The target was a bacterial transcriptional activator domain-containing protein, possibly just one domain of it.

Target sequence: MHSDTWRAMVKKVSAICVTGQFKRLQRELEELYRRAGVPEPAVQAYQDALLSLLADDDDAVSMMSH

Starting nanobody, numbered sequentially along the chain: QLQLVESGGGLVQPGGSLRLSCEASGFTSRIVITGWYRQAPGKQRELVAFILRTGRTVYADSVKGRFTISRDNAKNTVYLQMNSLRPEDTAIYYCATRSTSGGDPDALDSYWGKGTPVTVSS

The two are predicted to dock like this:
Amino acid sequence: MHSDTWRAMVKKVSAICVTGQFKRLQRELEELYRRAGVPEPAVQAYQDALLSLLADDDDAVSMMSH
Amino acid sequence: QLQLVESGGGLVQPGGSLRLSCEASGFTSRIVITGWYRQAPGKQRELVAFILRTGRTVYADSVKGRFTISRDNAKNTVYLQMNSLRPEDTAIYYCATRSTSGGDPDALDSYWGKGTPVTVSS
């Protein structure tokens, strides 16, 4: 993996995590997961919110999935 | 112009099946969650199932093993296959989305359909 690609992905993830879109989606998913009995709802909500917003960047999503 | 149109509701006998559709139109923003909710008379609206943009699905305990949510991106449509229906599944079923705004990283918008009624009765 090229070091510039990794650095770019870190910037994208960091930028997403500070947005209101991420914070609202994370909170909503956690509540839905708790009501649905999903295990570790805070952890899974964080992961799913991040992956859902990263899906605009196929390279970033691919790197996260590996 | 943003619309969610549910269809496929109706009257069915216990043990029967129905397939609900939710067609999204006019969305220029990105849909990150599509979900089905239901509300029976005199009860609170409750989650039935949802599907994430990633394809992950989540179900309420009361419908696990009987209902399946799926998505056809070519048609901008999400389906709810409802099998082994019971009288307690009687409700108005609503499709809802959460979507991003391309220009505002703090916006996360909600849209709701008008609902499609499902009645399970002998």

All structures and changes in binding were predicted by computation, and none was checked by experiment.

The first mutant, T100H, altered the binder's third complementarity-determining region (CDR3), where Thr100 rested against the target's Gln21. It was predicted to bind more weakly than the starting design, which remained the baseline. The histidine could not be placed reliably, so its contacts offered no explanation.

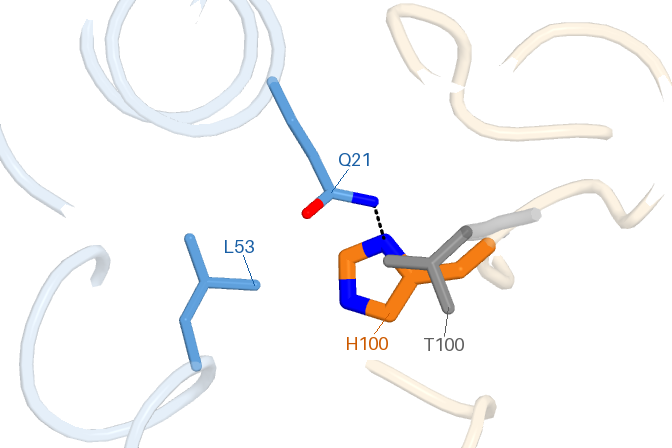
T100H near target Gln21 and Leu53, with the old side chain in gray, the new one in orange and target residues in blue. In every panel, a dashed line is a polar contact in that particular model; the description keeps to bonds found in a majority of the models.

D106N removed the charge from CDR3's Asp106, which lay against target Gly20, hydrogen-bonded to that residue's backbone and used its own backbone to bond to target Arg24. Predicted binding was essentially unchanged, and the baseline stood. Asparagine kept all these contacts, suggesting that they did not require a negative charge.

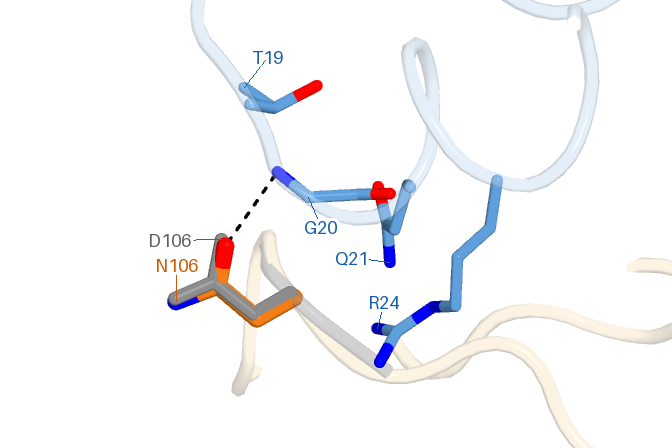
D106N with target Thr19, Gly20, Gln21 and Arg24.

S110A took the hydroxyl off Ser110, a CDR3 residue with no persistent target contact. This mutant came out ahead in the prediction and became the baseline. Alanine made no lasting contact either, so the interface did not explain the gain, although an effect on the loop's conformation was possible.

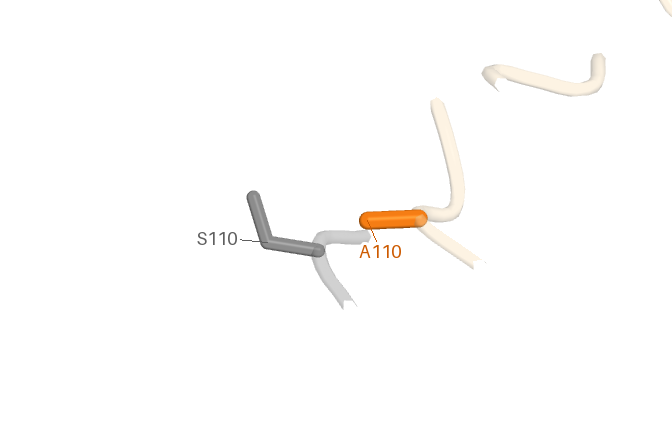
S110A, with no target residue near enough to draw.

In CDR2, V58W put a large aromatic side chain where Val58 had leaned on target Tyr33. Predicted binding was far weaker, and valine stayed. Tryptophan still met Tyr33 and also reached target Ala36. The added contact brought no net benefit, perhaps because the bulky ring was hard to accommodate.

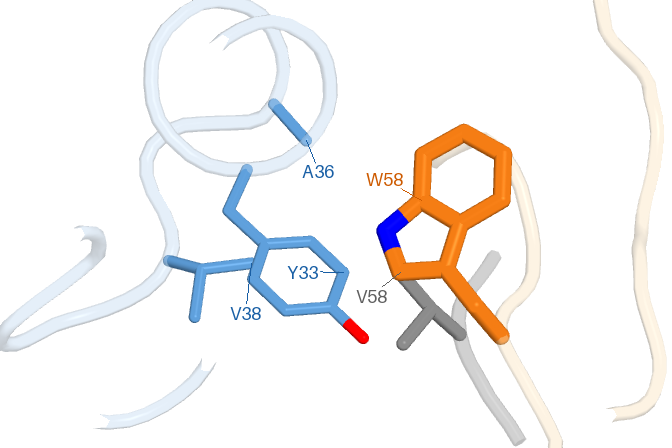
V58W with target Tyr33, Ala36 and Val38.

V58N exchanged the same valine beside target Tyr33 for a polar residue of similar size. The mutant scored below the baseline and was dropped. Asparagine only grazed target Tyr33 and Val38. Together, the replacements at this position suggested a preference for a side chain both compact and nonpolar.

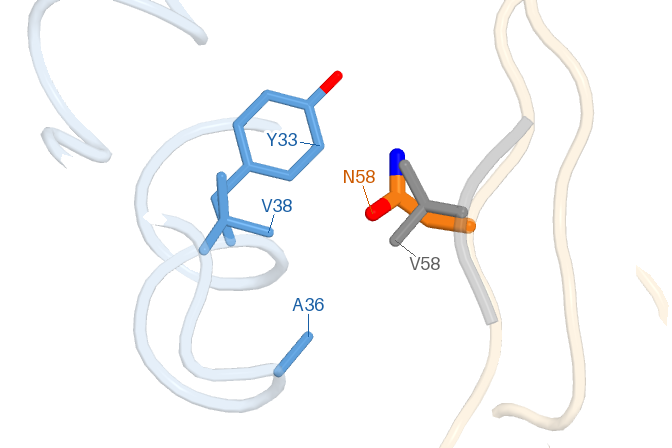
V58N with target Tyr33, Ala36 and Val38.

R56W replaced CDR2's Arg56, which formed a hydrogen bond to target Gln44 and a salt bridge with target Asp48. By the model, the mutant was much less likely to bind, and arginine was retained. Tryptophan merely brushed target Tyr33 and Asp48. A rigid, neutral ring probably could not substitute for a flexible, positive side chain that reached both polar partners.

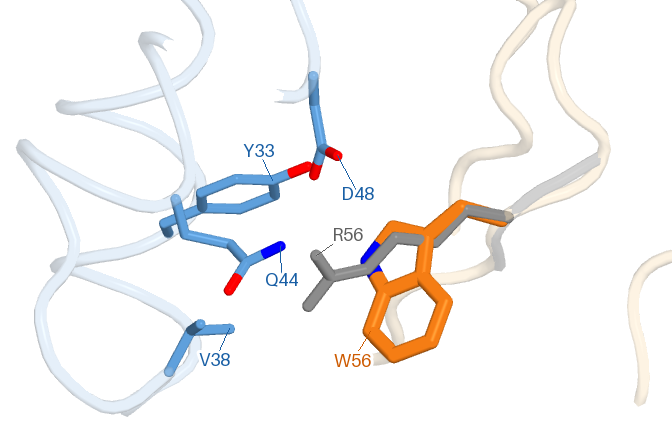
R56W with target Tyr33, Val38, Gln44 and Asp48.

L108Q introduced an amide at CDR3's Leu108, which nestled against target Arg24 and Leu25. It fell far behind in the prediction and was discarded. Glutamine held no stable contact, and the interface rearranged. Binder Val32 gained contact with target Ser52, and binder Asp109 formed a salt bridge with Arg24. Meanwhile, binder Arg30 lost its salt bridge to target Asp56, Arg98 its packing against target Glu28, and Asp104 its backbone hydrogen bond to target Gln21. Leucine's nonpolar packing seemed to help seat the whole binder.

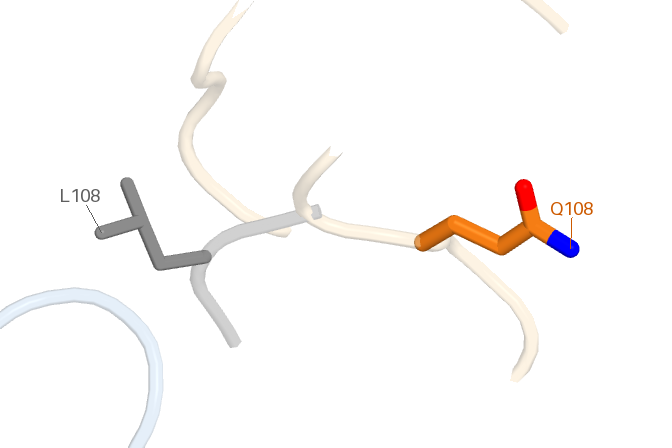
L108Q, with the old binder overlaid on the new pose and no target residue near enough to draw.

T57I changed Thr57, a CDR2 residue that did not consistently touch the target. Predicted binding was weaker, so threonine stayed. Isoleucine likewise found no regular partner, leaving the loss unexplained by contacts.

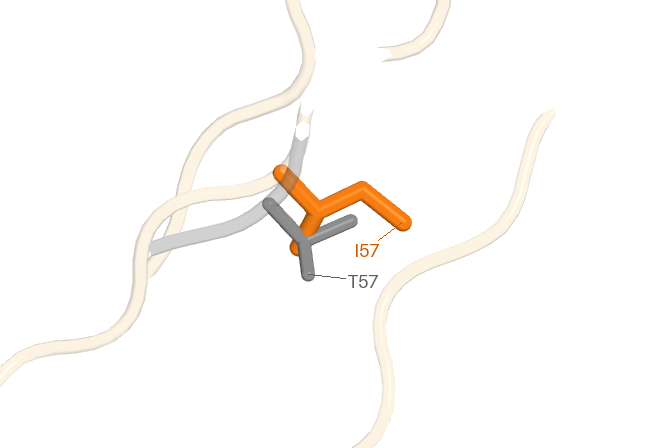
T57I, with no target residue within drawing range.

A107S added a hydroxyl to CDR3's Ala107, whose backbone hydrogen-bonded to target Gln21. The mutant scored about level with the baseline and was not adopted. Serine preserved the bond, presumably because a main-chain interaction could be made with either small side chain.

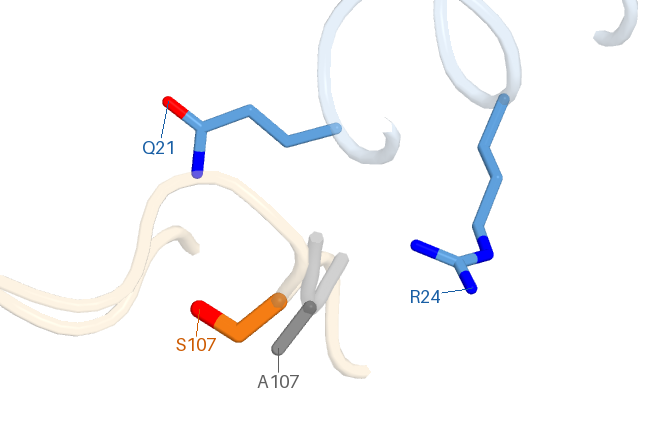
A107S with target Gln21 and Arg24.

S101N enlarged CDR3's Ser101, which also bonded to target Gln21 through its backbone. The prediction hardly moved, and serine was kept. Asparagine made the same hydrogen bond, again suggesting that the backbone mattered more than the side chain.

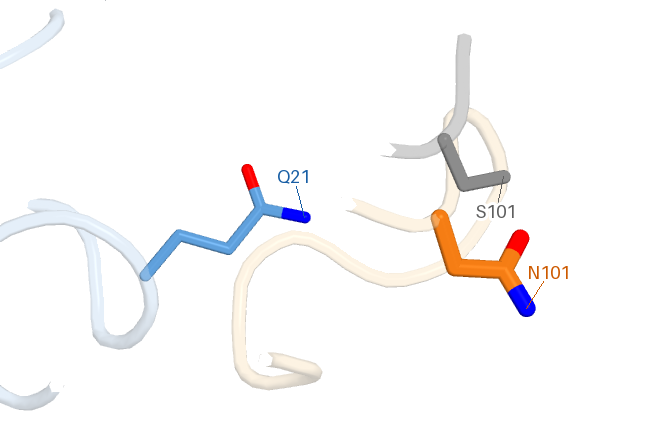
S101N with target Gln21.

T100H was then tried on the baseline carrying S110A, in which Thr100 touched target Gln21 and hydrogen-bonded to target Asp56. The mutant was predicted to bind far more weakly and was set aside. Histidine kept both interactions and also packed against Asp56. However, binder Arg30 lost its salt bridge to Asp56, and binder Pro105 lost contact with target Thr19 while gaining a backbone hydrogen bond to Gln21. The larger ring may have disturbed its neighbors.

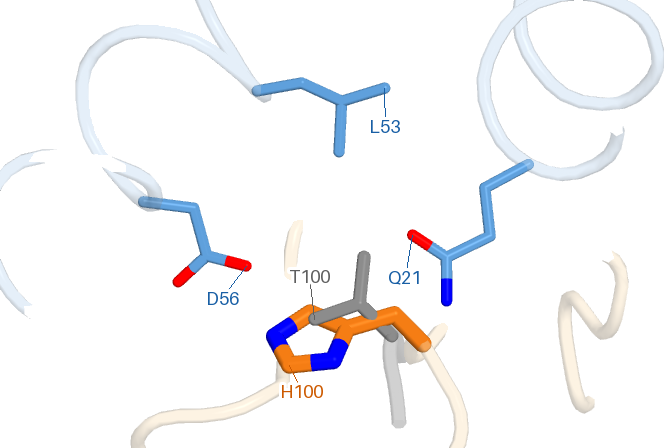
T100H with target Gln21, Leu53 and Asp56.

D106S shortened binder Asp106, the partner of target Gly20 and Arg24. This mutant came out behind in the prediction, leaving the baseline in place. Serine retained the backbone bond to Arg24 but lost both the packing and the hydrogen bond at Gly20. Since asparagine had been tolerated, reach appeared to matter more here than charge.

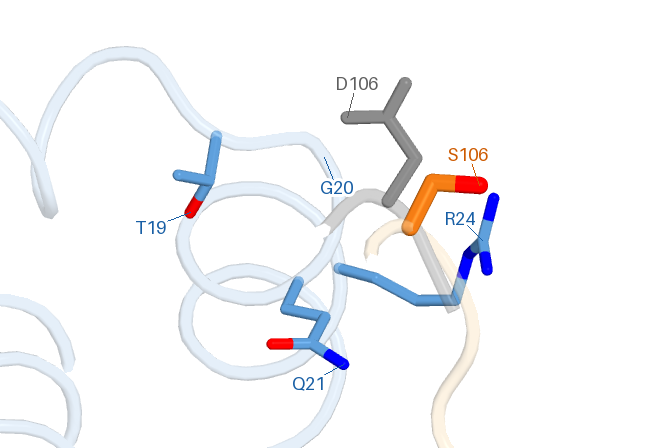
D106S with target Thr19, Gly20, Gln21 and Arg24.

L108H placed a polar ring where binder Leu108 met target Arg24 and Leu25. By the model it was less likely to bind, and leucine remained. Histidine made no sustained contact. Binder Arg30 and Asp104 again lost their respective bonds to target Asp56 and Gln21, and binder Ile33 parted from Leu25. Binder Asp109 paired with Arg24, while binder Arg98 touched Leu25 and approached the like-charged Arg24. Both polar replacements thus pointed to a need for hydrophobic packing at position 108.

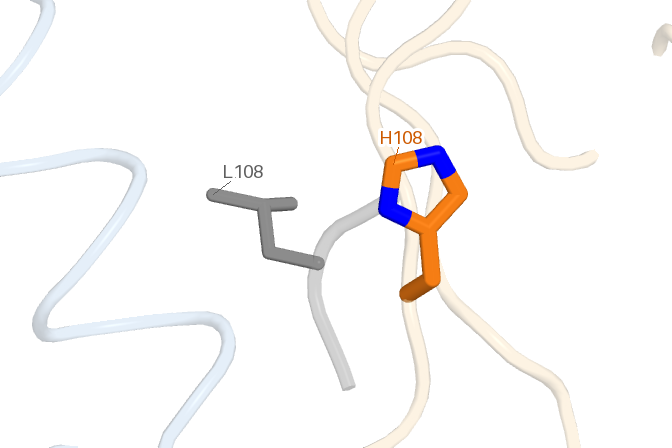
L108H, with the old binder overlaid on the new pose and no target residue near enough to draw.

L52V trimmed CDR2's Leu52, which lay against target Asp48. The mutant was predicted to bind more tightly and became the baseline, with S110A carried along. Valine packed instead against target Leu29 and Tyr33. Binder Thr54 gained a hydrogen bond to Asp48, Arg30 bonded to the backbone of target Leu53, and Val32 met target Ser52, although binder Phe50 and Arg53 lost contact with target Leu29 and Ala55, respectively. The shorter side chain probably found better-matched hydrophobic neighbors while leaving the aspartate to a polar partner.

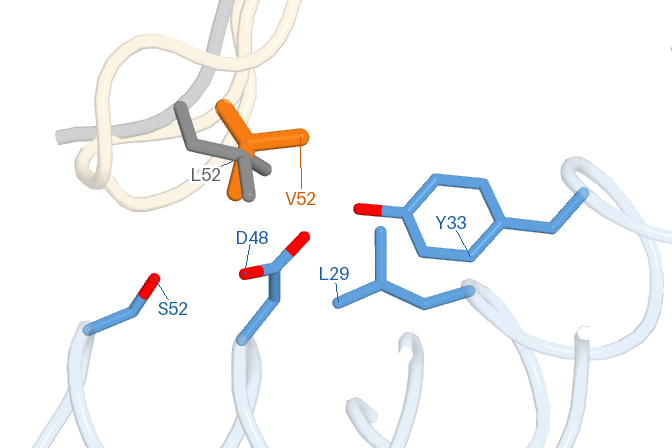
L52V with target Leu29, Tyr33, Asp48 and Ser52.

In CDR1, I33L moved the branch point of Ile33, which touched target Leu25 and Leu29. Predicted binding was about the same, so the baseline did not change. Leucine kept only the Leu29 contact, implying that this position's contact with Leu25 contributed little.

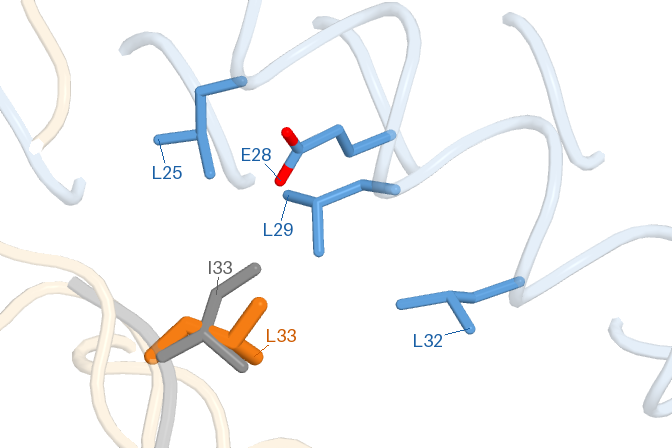
I33L with target Leu25, Glu28, Leu29 and Leu32.

I33K put a positive charge in place of that same isoleucine beside target Leu25 and Leu29. The mutant scored above the baseline, and the replacement was kept. Lysine traded those contacts for packing against target Glu28 and Leu32 and a salt bridge with Glu28. Its hydrocarbon stem likely preserved some nonpolar contact while its amino group complemented the acid.

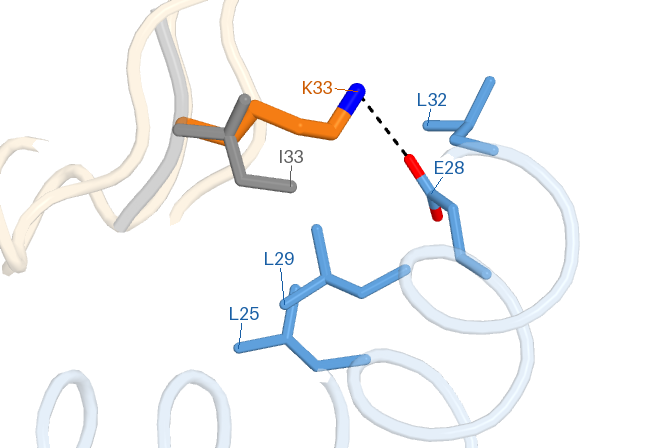
I33K with target Leu25, Glu28, Leu29 and Leu32.

The best design overall was I33K/L52V/S110A. It was predicted to bind far more tightly than the starting nanobody, and its interface was modelled with confidence.

Final sequence: QLQLVESGGGLVQPGGSLRLSCEASGFTSRIVKTGWYRQAPGKQRELVAFIVRTGRTVYADSVKGRFTISRDNAKNTVYLQMNSLRPEDTAIYYCATRSTSGGDPDALDAYWGKGTPVTVSS

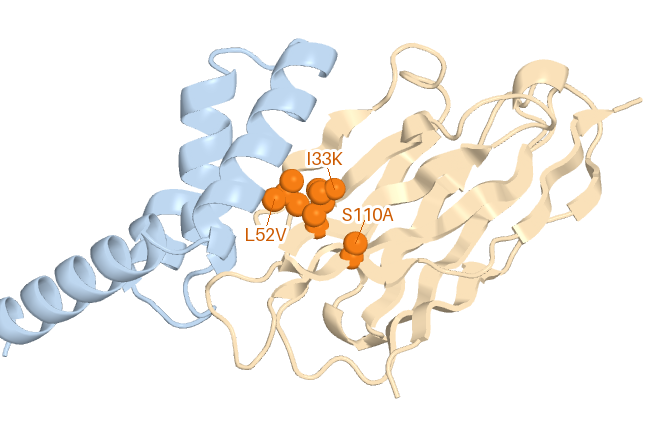
The final complex, with the target in pale blue, the binder in pale orange and the I33K/L52V/S110A side chains as orange spheres.

Against this target, the predictions favored hydrophobic packing flanked by matched charges. Binder Val32 and Leu108 covered target Leu25, while binder Phe50, Val52 and Val58 covered target Leu29, Leu32 and Tyr33, with compact nonpolar side chains preferred at 52 and 58. Long, positive binder residues met the target's acids: Lys33 and Arg98 at Glu28, Arg56 at Asp48, and Arg53 at Asp56. CDR3 held the target's Thr19 to Arg24 stretch largely through backbone hydrogen bonds, and the model favored threonine at binder position 100, aspartate or asparagine at 106 and, for unclear reasons, alanine at 110. The predictions argued against bulky rings at 56, 58 and 100, polar residues at 58 and 108, a shorter side chain at 106, and isoleucine at 57.